# Mutational analysis of a nanobody designed against PemK

The target was the growth inhibitor PemK from Burkholderiaceae.

Target sequence, possibly a single domain: MDDGIPEAGEVWWVQLAPTMGAEQSGKRPFLVISPKAVNGVIHRVIGVTISRTNHEWQTEIPLSTLPEPCVAQADQIRSVDIEARNAEFRGHKVTEAELESVREAVRPLIGL

Starting nanobody, numbered sequentially rather than by an antibody scheme: QVQLQESGGGLVQAGGSLRLSCAASGTISNVVSDGWYRQAPGKQREWVAGIFRNGGPMYADFVKGRFTISRDNAKNTVFLQMNSLKPEDTAVYYCNRAVEDYDFGEGPWGKGTQVTVSS

Backbone model:
């Protein structure tokens, strides 16, 4: 696995919004959904946030391979500069089926 | 601070069943989920099943419908019903209560309960 280029389906810990209201100003888990070929070229990844709180919304996709029960939040789409935000890979990937479910949940949110 | 105590492990023959319990005590208001994990000697701890505070259960793929997680909120206790046990299920089983203030997967953890499945 290449430590420098995130792949779709990988979960990376990234620094999000560290100043305002930052009780957890550290890194938060983020699911990469953009393909590696793009990620390596533009040095940014597109993905969605992961939450340990389940609101039972249709845009929340349960994830099974992480060390805690959690959901991907398909409506929380982010573009992240992996170098500027000290992105950290801890070895976690979601299943291919889970990645596809997240991508399918994103499609209607962006008019596709 | 949350204190966790696992129980219900033991020695069982393949195909048998065990029911694990995780009693939680202490004061904590920011719990988001409860989970069961296991660790065999020389291997990393791996997730088995989880249940959200306000949602349903989730299971690792290797469970394949053999295990059922449940929670009794009145007793502050989480259970793992383990059926159709296989030798590869042999491990120390830990419960974990995910707390908003802790980093992802960092506990608190119980001391674990040994499950040994003989062929």
């Amino acid at each position: 696995m290449d430590d420098g280029i995130p792949e779709a389906g990988e979960v990376w810990w990234v620094q999000l919004a560290p100043t305002m209201g930052a009780e957890q100003s550290g890194k938060r888990p983020f699911l990469v959904i953009s393909p590696k070929a793009v990620n390596g070229v533009i040095h940014r990844v597109i993905g969605v946030t992961i939450s340990r709180t389940n609101h039972e919304w249709q845009t929340e996709i349960p994830l099974s391979t992480l060390p805690e029960p959690c959901v991907a939040q398909a409506d929380q789409i982010r573009s992240v500069d992996i170098e500027a935000r000290n992105a950290e890979f801890r070895g976690h990937k979601v299943t291919e089926a889970e990645l596809e479910s997240v991508r399918e949940a994103v499609r209607p949110l962006i008019g596709l | 601070q949350v204190q966790l105590q696992e129980s219900g492990g033991g020695l069982v023959q393949a195909g048998g069943s065990l029911r694990l319990s995780c009693a939680a005590s202490g004061t904590i208001s920011n719990v988001v989920s409860d989970g069961w994990y296991r660790q065999a000697p020389g291997k990393q701890r791996e997730w088995v099943a989880g249940i959200f505070r306000n949602g349903g259960p989730m299971y690792a793929d290797f469970v394949k419908g053999r295990f059922t997680i449940s929670r009794d909120n009145a007793k502050n206790t989480v259970f793992l019903q383990m059926n159709s046990l296989k030798p590869e299920d042999t491990a120390v089983y830990y419960c974990n209560r995910a707390v908003e203030d802790y980093d992802f997967g960092e506990g608190p953890w119980g001391k674990g309960t040994q499950v040994t499945v003989s062929s």

All structures and changes in binding described here were computed, and none was measured.

## 1. S33F

The first mutation, S33F, replaced a CDR1 serine that rested against target P69. Once it was in the sequence, predicted affinity was far lower than for the starting design. The complex could not be modelled reliably, perhaps because a phenyl ring was too large for the space beside the proline.

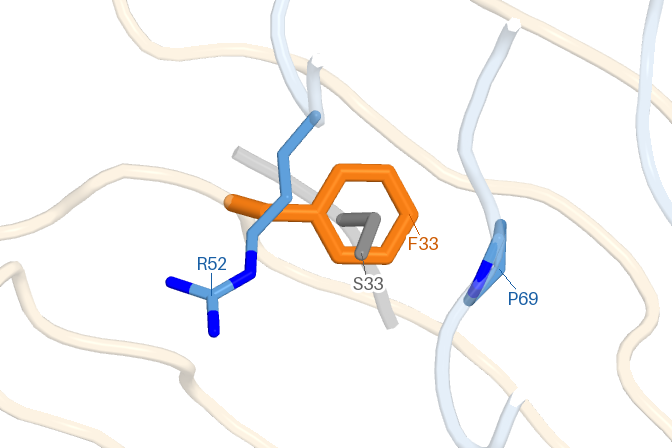
S33F near target R52 and P69, with the old side chain in gray, the new one in orange and target residues in blue. Here and below, any dashes link polar atoms that lie close in one sampled model; only those that persist from model to model count as bonds in the text.

## 2. F52N

In CDR2, F52N removed an aromatic ring that lay against target N54, P69 and C70. The mutant's predicted engagement with the target faded. Its placement was uncertain, but a small polar amide probably could not replace the ring's broad packing surface.

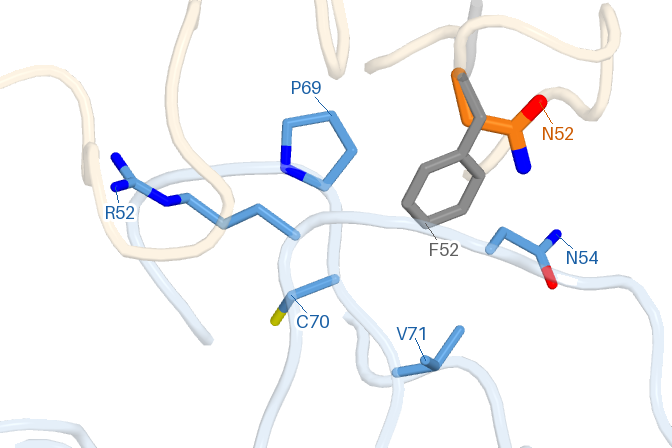
F52N superimposed on the earlier design's pose, with target R52, N54, P69, C70 and V71.

## 3. G50W

G50W put tryptophan in place of a CDR2 glycine that only grazed target P69. The mutation was informative because it impaired predicted binding. No dependable binding mode emerged, suggesting too little room for an indole ring.

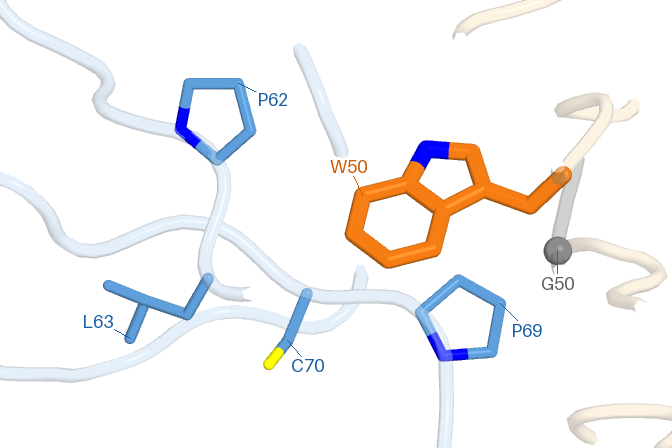
G50W with target P62, L63, P69 and C70.

## 4. V32L

V32L lengthened a CDR1 side chain in contact with target R52. When it was introduced, predicted binding improved, and this mutant became the current lead. Leucine kept the R52 contact, while binder F52 gained one with target T53. The longer side chain may have fitted the aliphatic part of the arginine better.

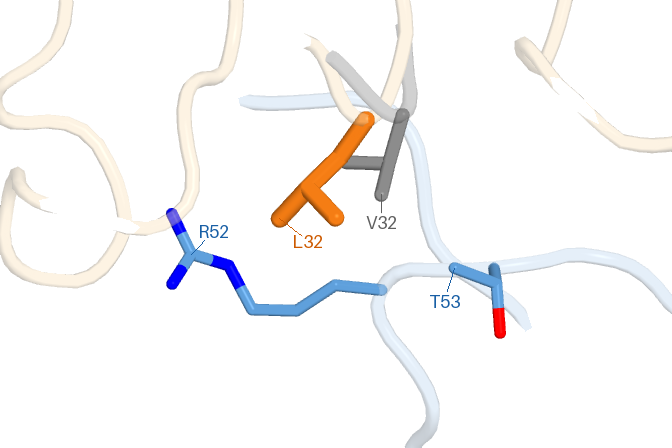
V32L beside target R52 and T53.

## 5. G50Y

G50Y placed tyrosine at the glycine that skirted target P69. With it in the sequence, computed affinity was far lower than for the current lead. The model gave no reliable arrangement, and an aromatic ring again seemed likely to crowd the site.

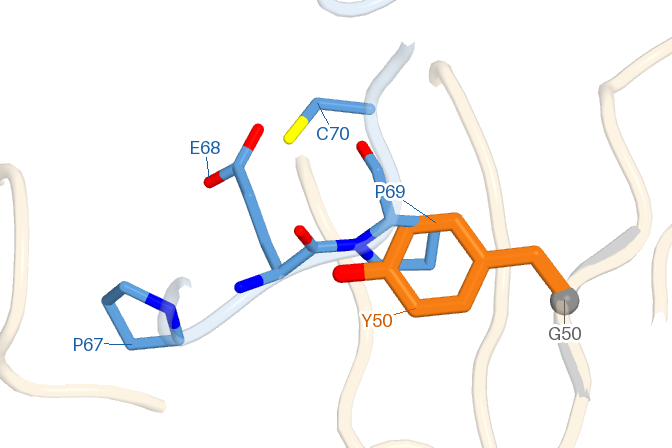
G50Y overlaid on the earlier design's pose, with target P67, E68, P69 and C70.

## 6. G56A/G105L

G56A/G105L changed two glycines that made backbone hydrogen bonds, G56 in CDR2 to target E56 and G105 in CDR3 to target E68. Modelled engagement faded sharply, leaving no trustworthy structure. Added side chains may have disturbed loop conformations that glycine permits, although neither mutation could be blamed individually.

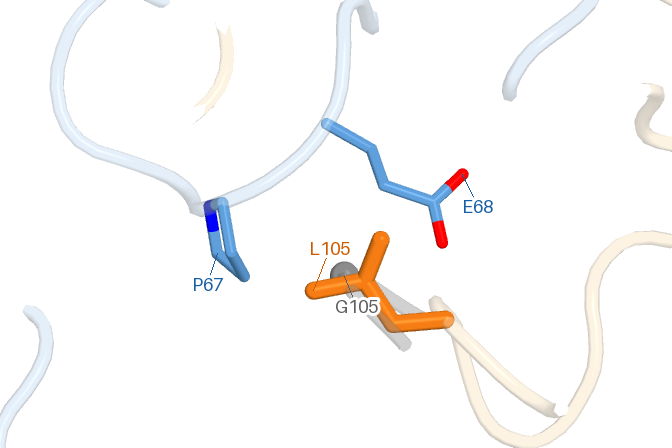
G105L with target P67 and E68.

## 7. G50S/D103T

G50S/D103T altered the glycine near target P69 and a CDR3 aspartate that formed a salt bridge with target R90. The pair was notable for severely impairing predicted binding. The geometry was unresolved, so loss of the charge pair and burial of an unpartnered hydroxyl both remained possible causes.

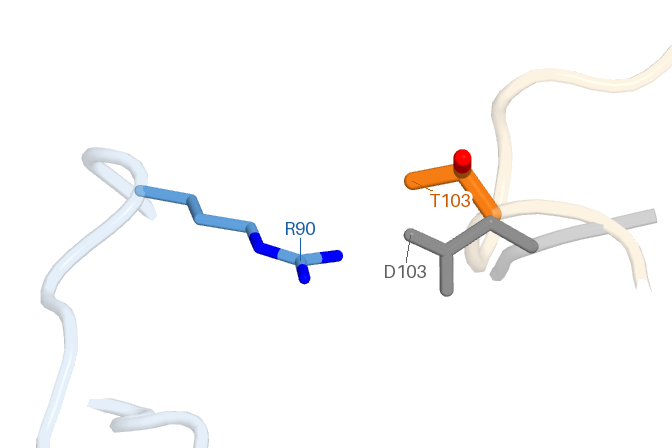
D103T laid onto the earlier design's pose, with target R90.

## 8. V99L

V99L enlarged a CDR3 residue whose backbone hydrogen-bonded to target R52. When it entered the current lead, predicted binding improved, and it was carried forward with V32L. The R52 bond persisted, binder N54 gained a hydrogen bond to the backbone of target N54, and binder G56 lost its bond to target E56. Since leucine made no new contact itself, the benefit may have arisen indirectly, through loop shape.

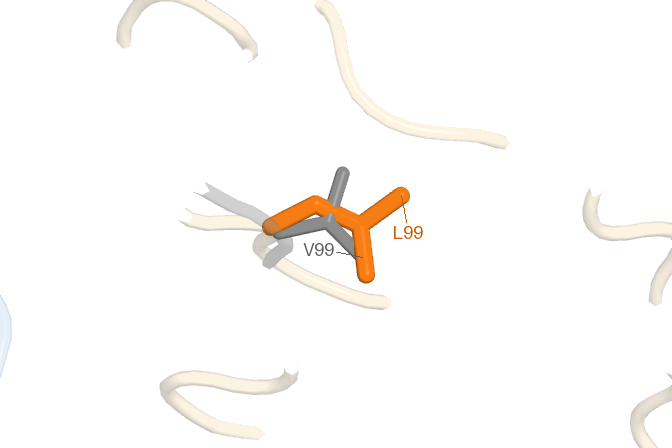
V99L, with no target residue near enough to be drawn.

## 9. G56S/E100K

G56S/E100K changed two residues at the margin of the interface: G56 now brushed target N54, and E100 in CDR3 brushed target R52. Once both mutations were present, predicted affinity was lower.

Binder S56 packed against and hydrogen-bonded to target E56, and K100 made a backbone hydrogen bond to target R52. Binder Y37, W47 and M58 gained packing with target E68, P69 and L63, respectively. However, binder S33 lost contact with target P69, and Y37 lost its packing against target P67 and its bond to the E68 backbone. These losses may have outweighed the additions.

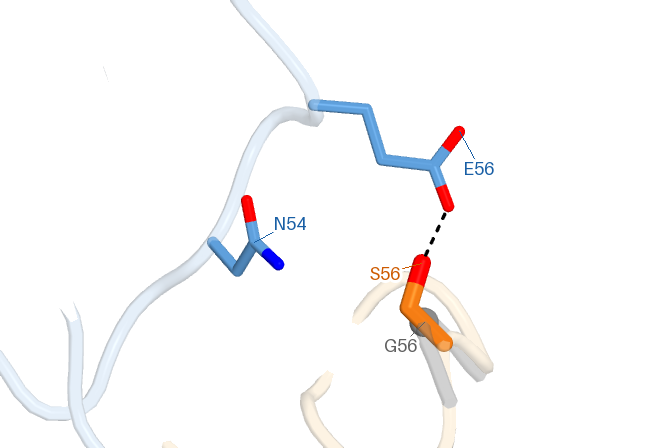
G56S with target N54 and E56.

## 10. L32R/G35M

In CDR1, L32R/G35M replaced the leucine lying against target R52 and a glycine that scarcely reached target P69. The mutant's expected engagement fell steeply, and it could not be placed with confidence. Repulsion between the arginines or crowding by methionine could have been responsible.

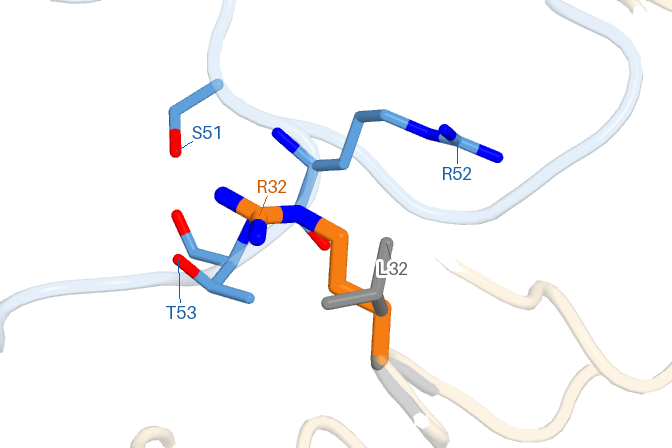
L32R superimposed on the earlier design's pose, with target S51, R52 and T53.

## 11. E100K

E100K alone reversed the charge of the residue that lightly touched target R52. It merited attention because it greatly impaired predicted binding. No convincing complex was obtained, but a positive charge near the arginine was plausibly unfavorable. The milder decline of G56S/E100K suggested that serine had partly offset this cost.

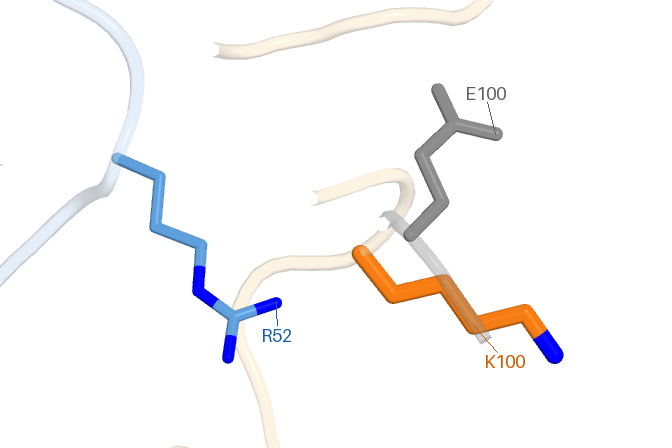
E100K beside target R52.

## 12. G50A

G50A added only a methyl group to the glycine bordering target P69. When it was introduced, predicted binding held about steady, and the current lead was retained.

Alanine packed against target P69. Binder Y37 and M58 gained packing with target E68 and N54, respectively, and binder W47 formed a backbone-to-backbone hydrogen bond with target S64. In exchange, binder Y37 lost contact with target P67, binder N54 lost its hydrogen bond, and binder D103 lost its salt bridge. The site apparently accommodated a methyl group without net benefit.

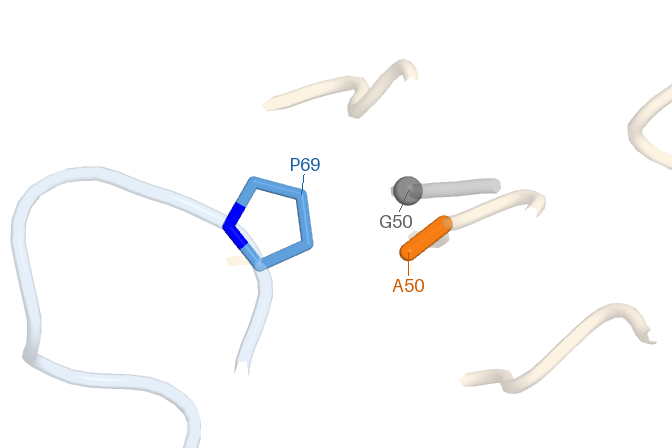
G50A with target P69.

## 13. G56L/A98E

G56L/A98E replaced the glycine close to target N54 and a CDR3 alanine that sat against target E68. With both in the sequence, modelled affinity was far lower. Although no reliable structure resulted, two adjacent glutamates would be expected to repel, and the bulk of leucine may also have contributed.

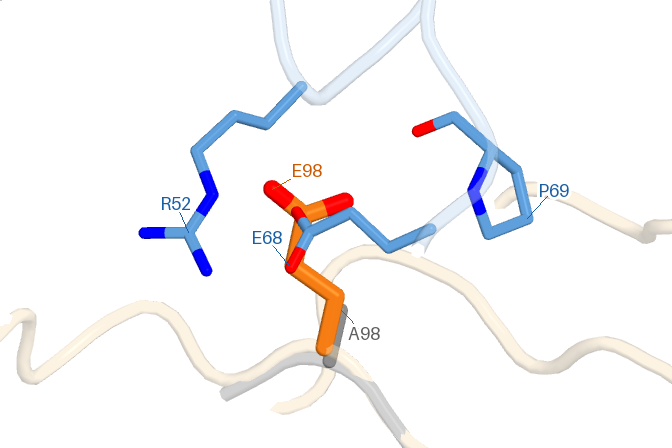
A98E overlaid on the earlier design's pose, with target R52, E68 and P69.

## 14. F52T

F52T removed a ring that by now contacted target R52, T53, N54, P69, C70 and V71. Predicted engagement weakened drastically, and the binding mode became uncertain. Like asparagine, threonine was probably too small and polar to bridge these two stretches of the target.

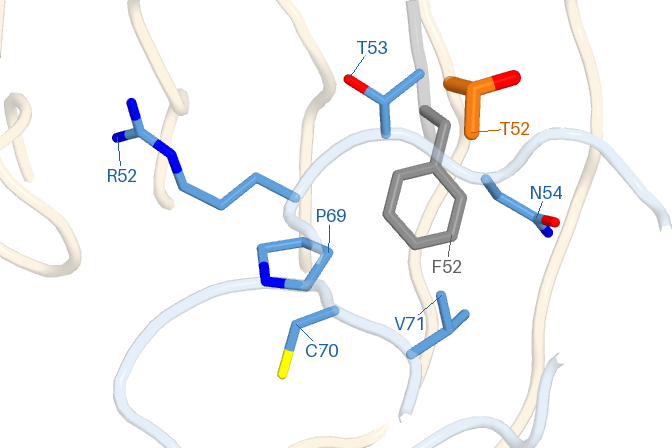
F52T with target R52, T53, N54, P69, C70 and V71.

## 15. D34L

D34L substituted leucine for a CDR1 aspartate in marginal contact with target P69. It was of interest because it strongly impaired computed binding. The mutant had no well-defined placement, and so slight an original contact did not explain the loss.

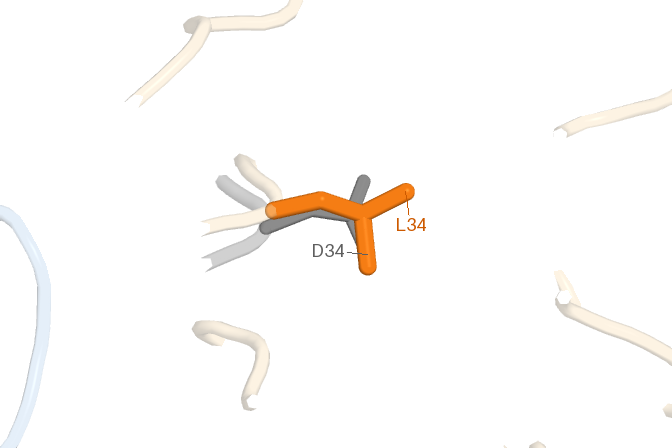
D34L, with no target residue close enough to appear.

## 16. G56S/Y102V

G56S/Y102V changed the glycine that brushed target N54 and a CDR3 tyrosine whose backbone hydrogen-bonded to target R52. When the pair was introduced, predicted binding improved, and both mutations joined the current lead.

Binder S56 hydrogen-bonded to target N54 and E56 and packed against the latter, while V102 preserved the backbone bond. Binder M58 reached target C70, and binder N96 bonded to the backbone of target P67. Binder Y37 lost its packing against that proline, and the salt bridge from binder D103 to target R90 disappeared. A small hydroxyl group plausibly suited the polar target loop, but neither mutation was tested alone.

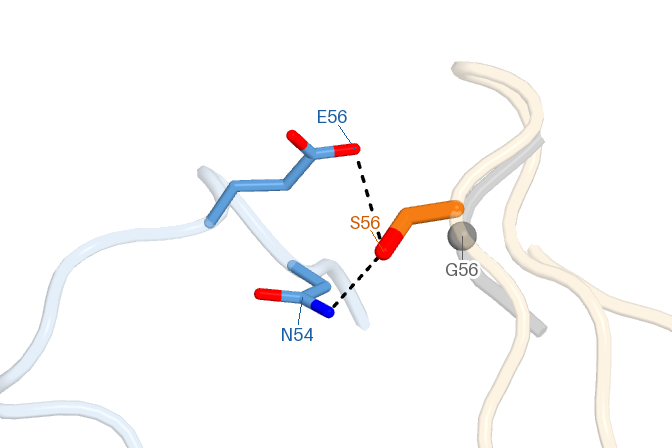
G56S beside target N54 and E56.

## 17. N96R

N96R replaced the CDR3 asparagine bonded to the backbone of target P67. Once it was in the sequence, predicted affinity was essentially unchanged, and the mutation was not kept. Binder Y37 lost its bond to the target E68 backbone, S56 its bond to target N54, and M58 its contact with target C70. Arginine retained the P67 bond, which may explain why it was tolerated.

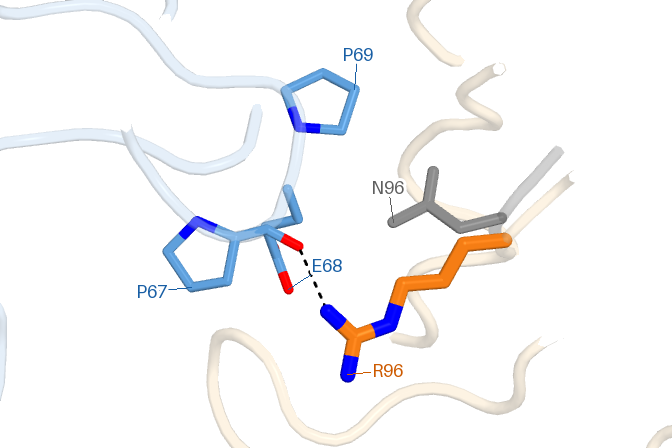
N96R with target P67, E68 and P69.

## The final design and the preferences of PemK

The best design overall was mutant 16, carrying V32L/G56S/V99L/Y102V. Its predicted binding was far better than that of the starting nanobody, and its interface was modelled with moderate confidence.

Final sequence: QVQLQESGGGLVQAGGSLRLSCAASGTISNVLSDGWYRQAPGKQREWVAGIFRNGSPMYADFVKGRFTISRDNAKNTVFLQMNSLKPEDTAVYYCNRALEDVDFGEGPWGKGTQVTVSS

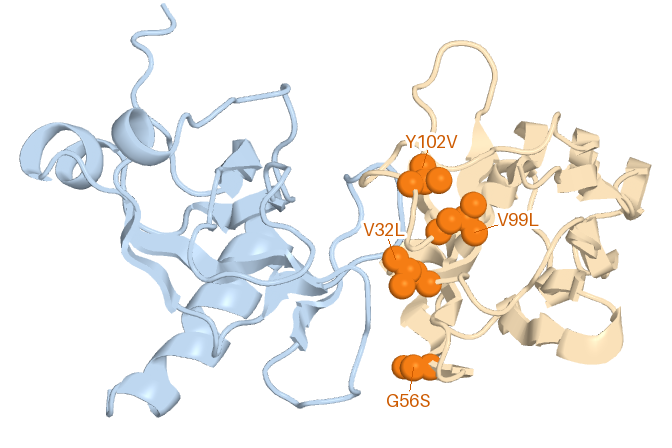
The final complex, with the target in pale blue, the binder in pale orange and side chains that differ from the start as orange spheres.

The modelled interface centered on two target stretches, R52 to E56 and P62 to V71. Binder F52 spanned both, and the predictions favored its aromatic ring over small polar replacements. Binder F104 also touched both stretches, along with target W13 and P29, while Y37, W47 and M58 lined the second. These four binder residues were never mutated, so their importance was inferred from contacts alone.

Around this core, the predictions favored leucine at binder positions 32 and 99, and serine at 56 together with valine at 102. Positions 99, 102 and 105 bonded to the target through their backbones, so loop shape probably mattered there. Position 50 accepted glycine or alanine, and position 96 accepted either hydrogen-bond donor, asparagine or arginine. The salt bridge to target R90 appeared dispensable.

The predictions disfavored aromatic rings at binder positions 33 and 50 beside target P69, leucine at 34, and lysine at 100 near target R52. More tentatively, because the evidence came from double mutants, they favored keeping binder G35, A98 and G105 small and avoiding like charges opposite target R52 and E68.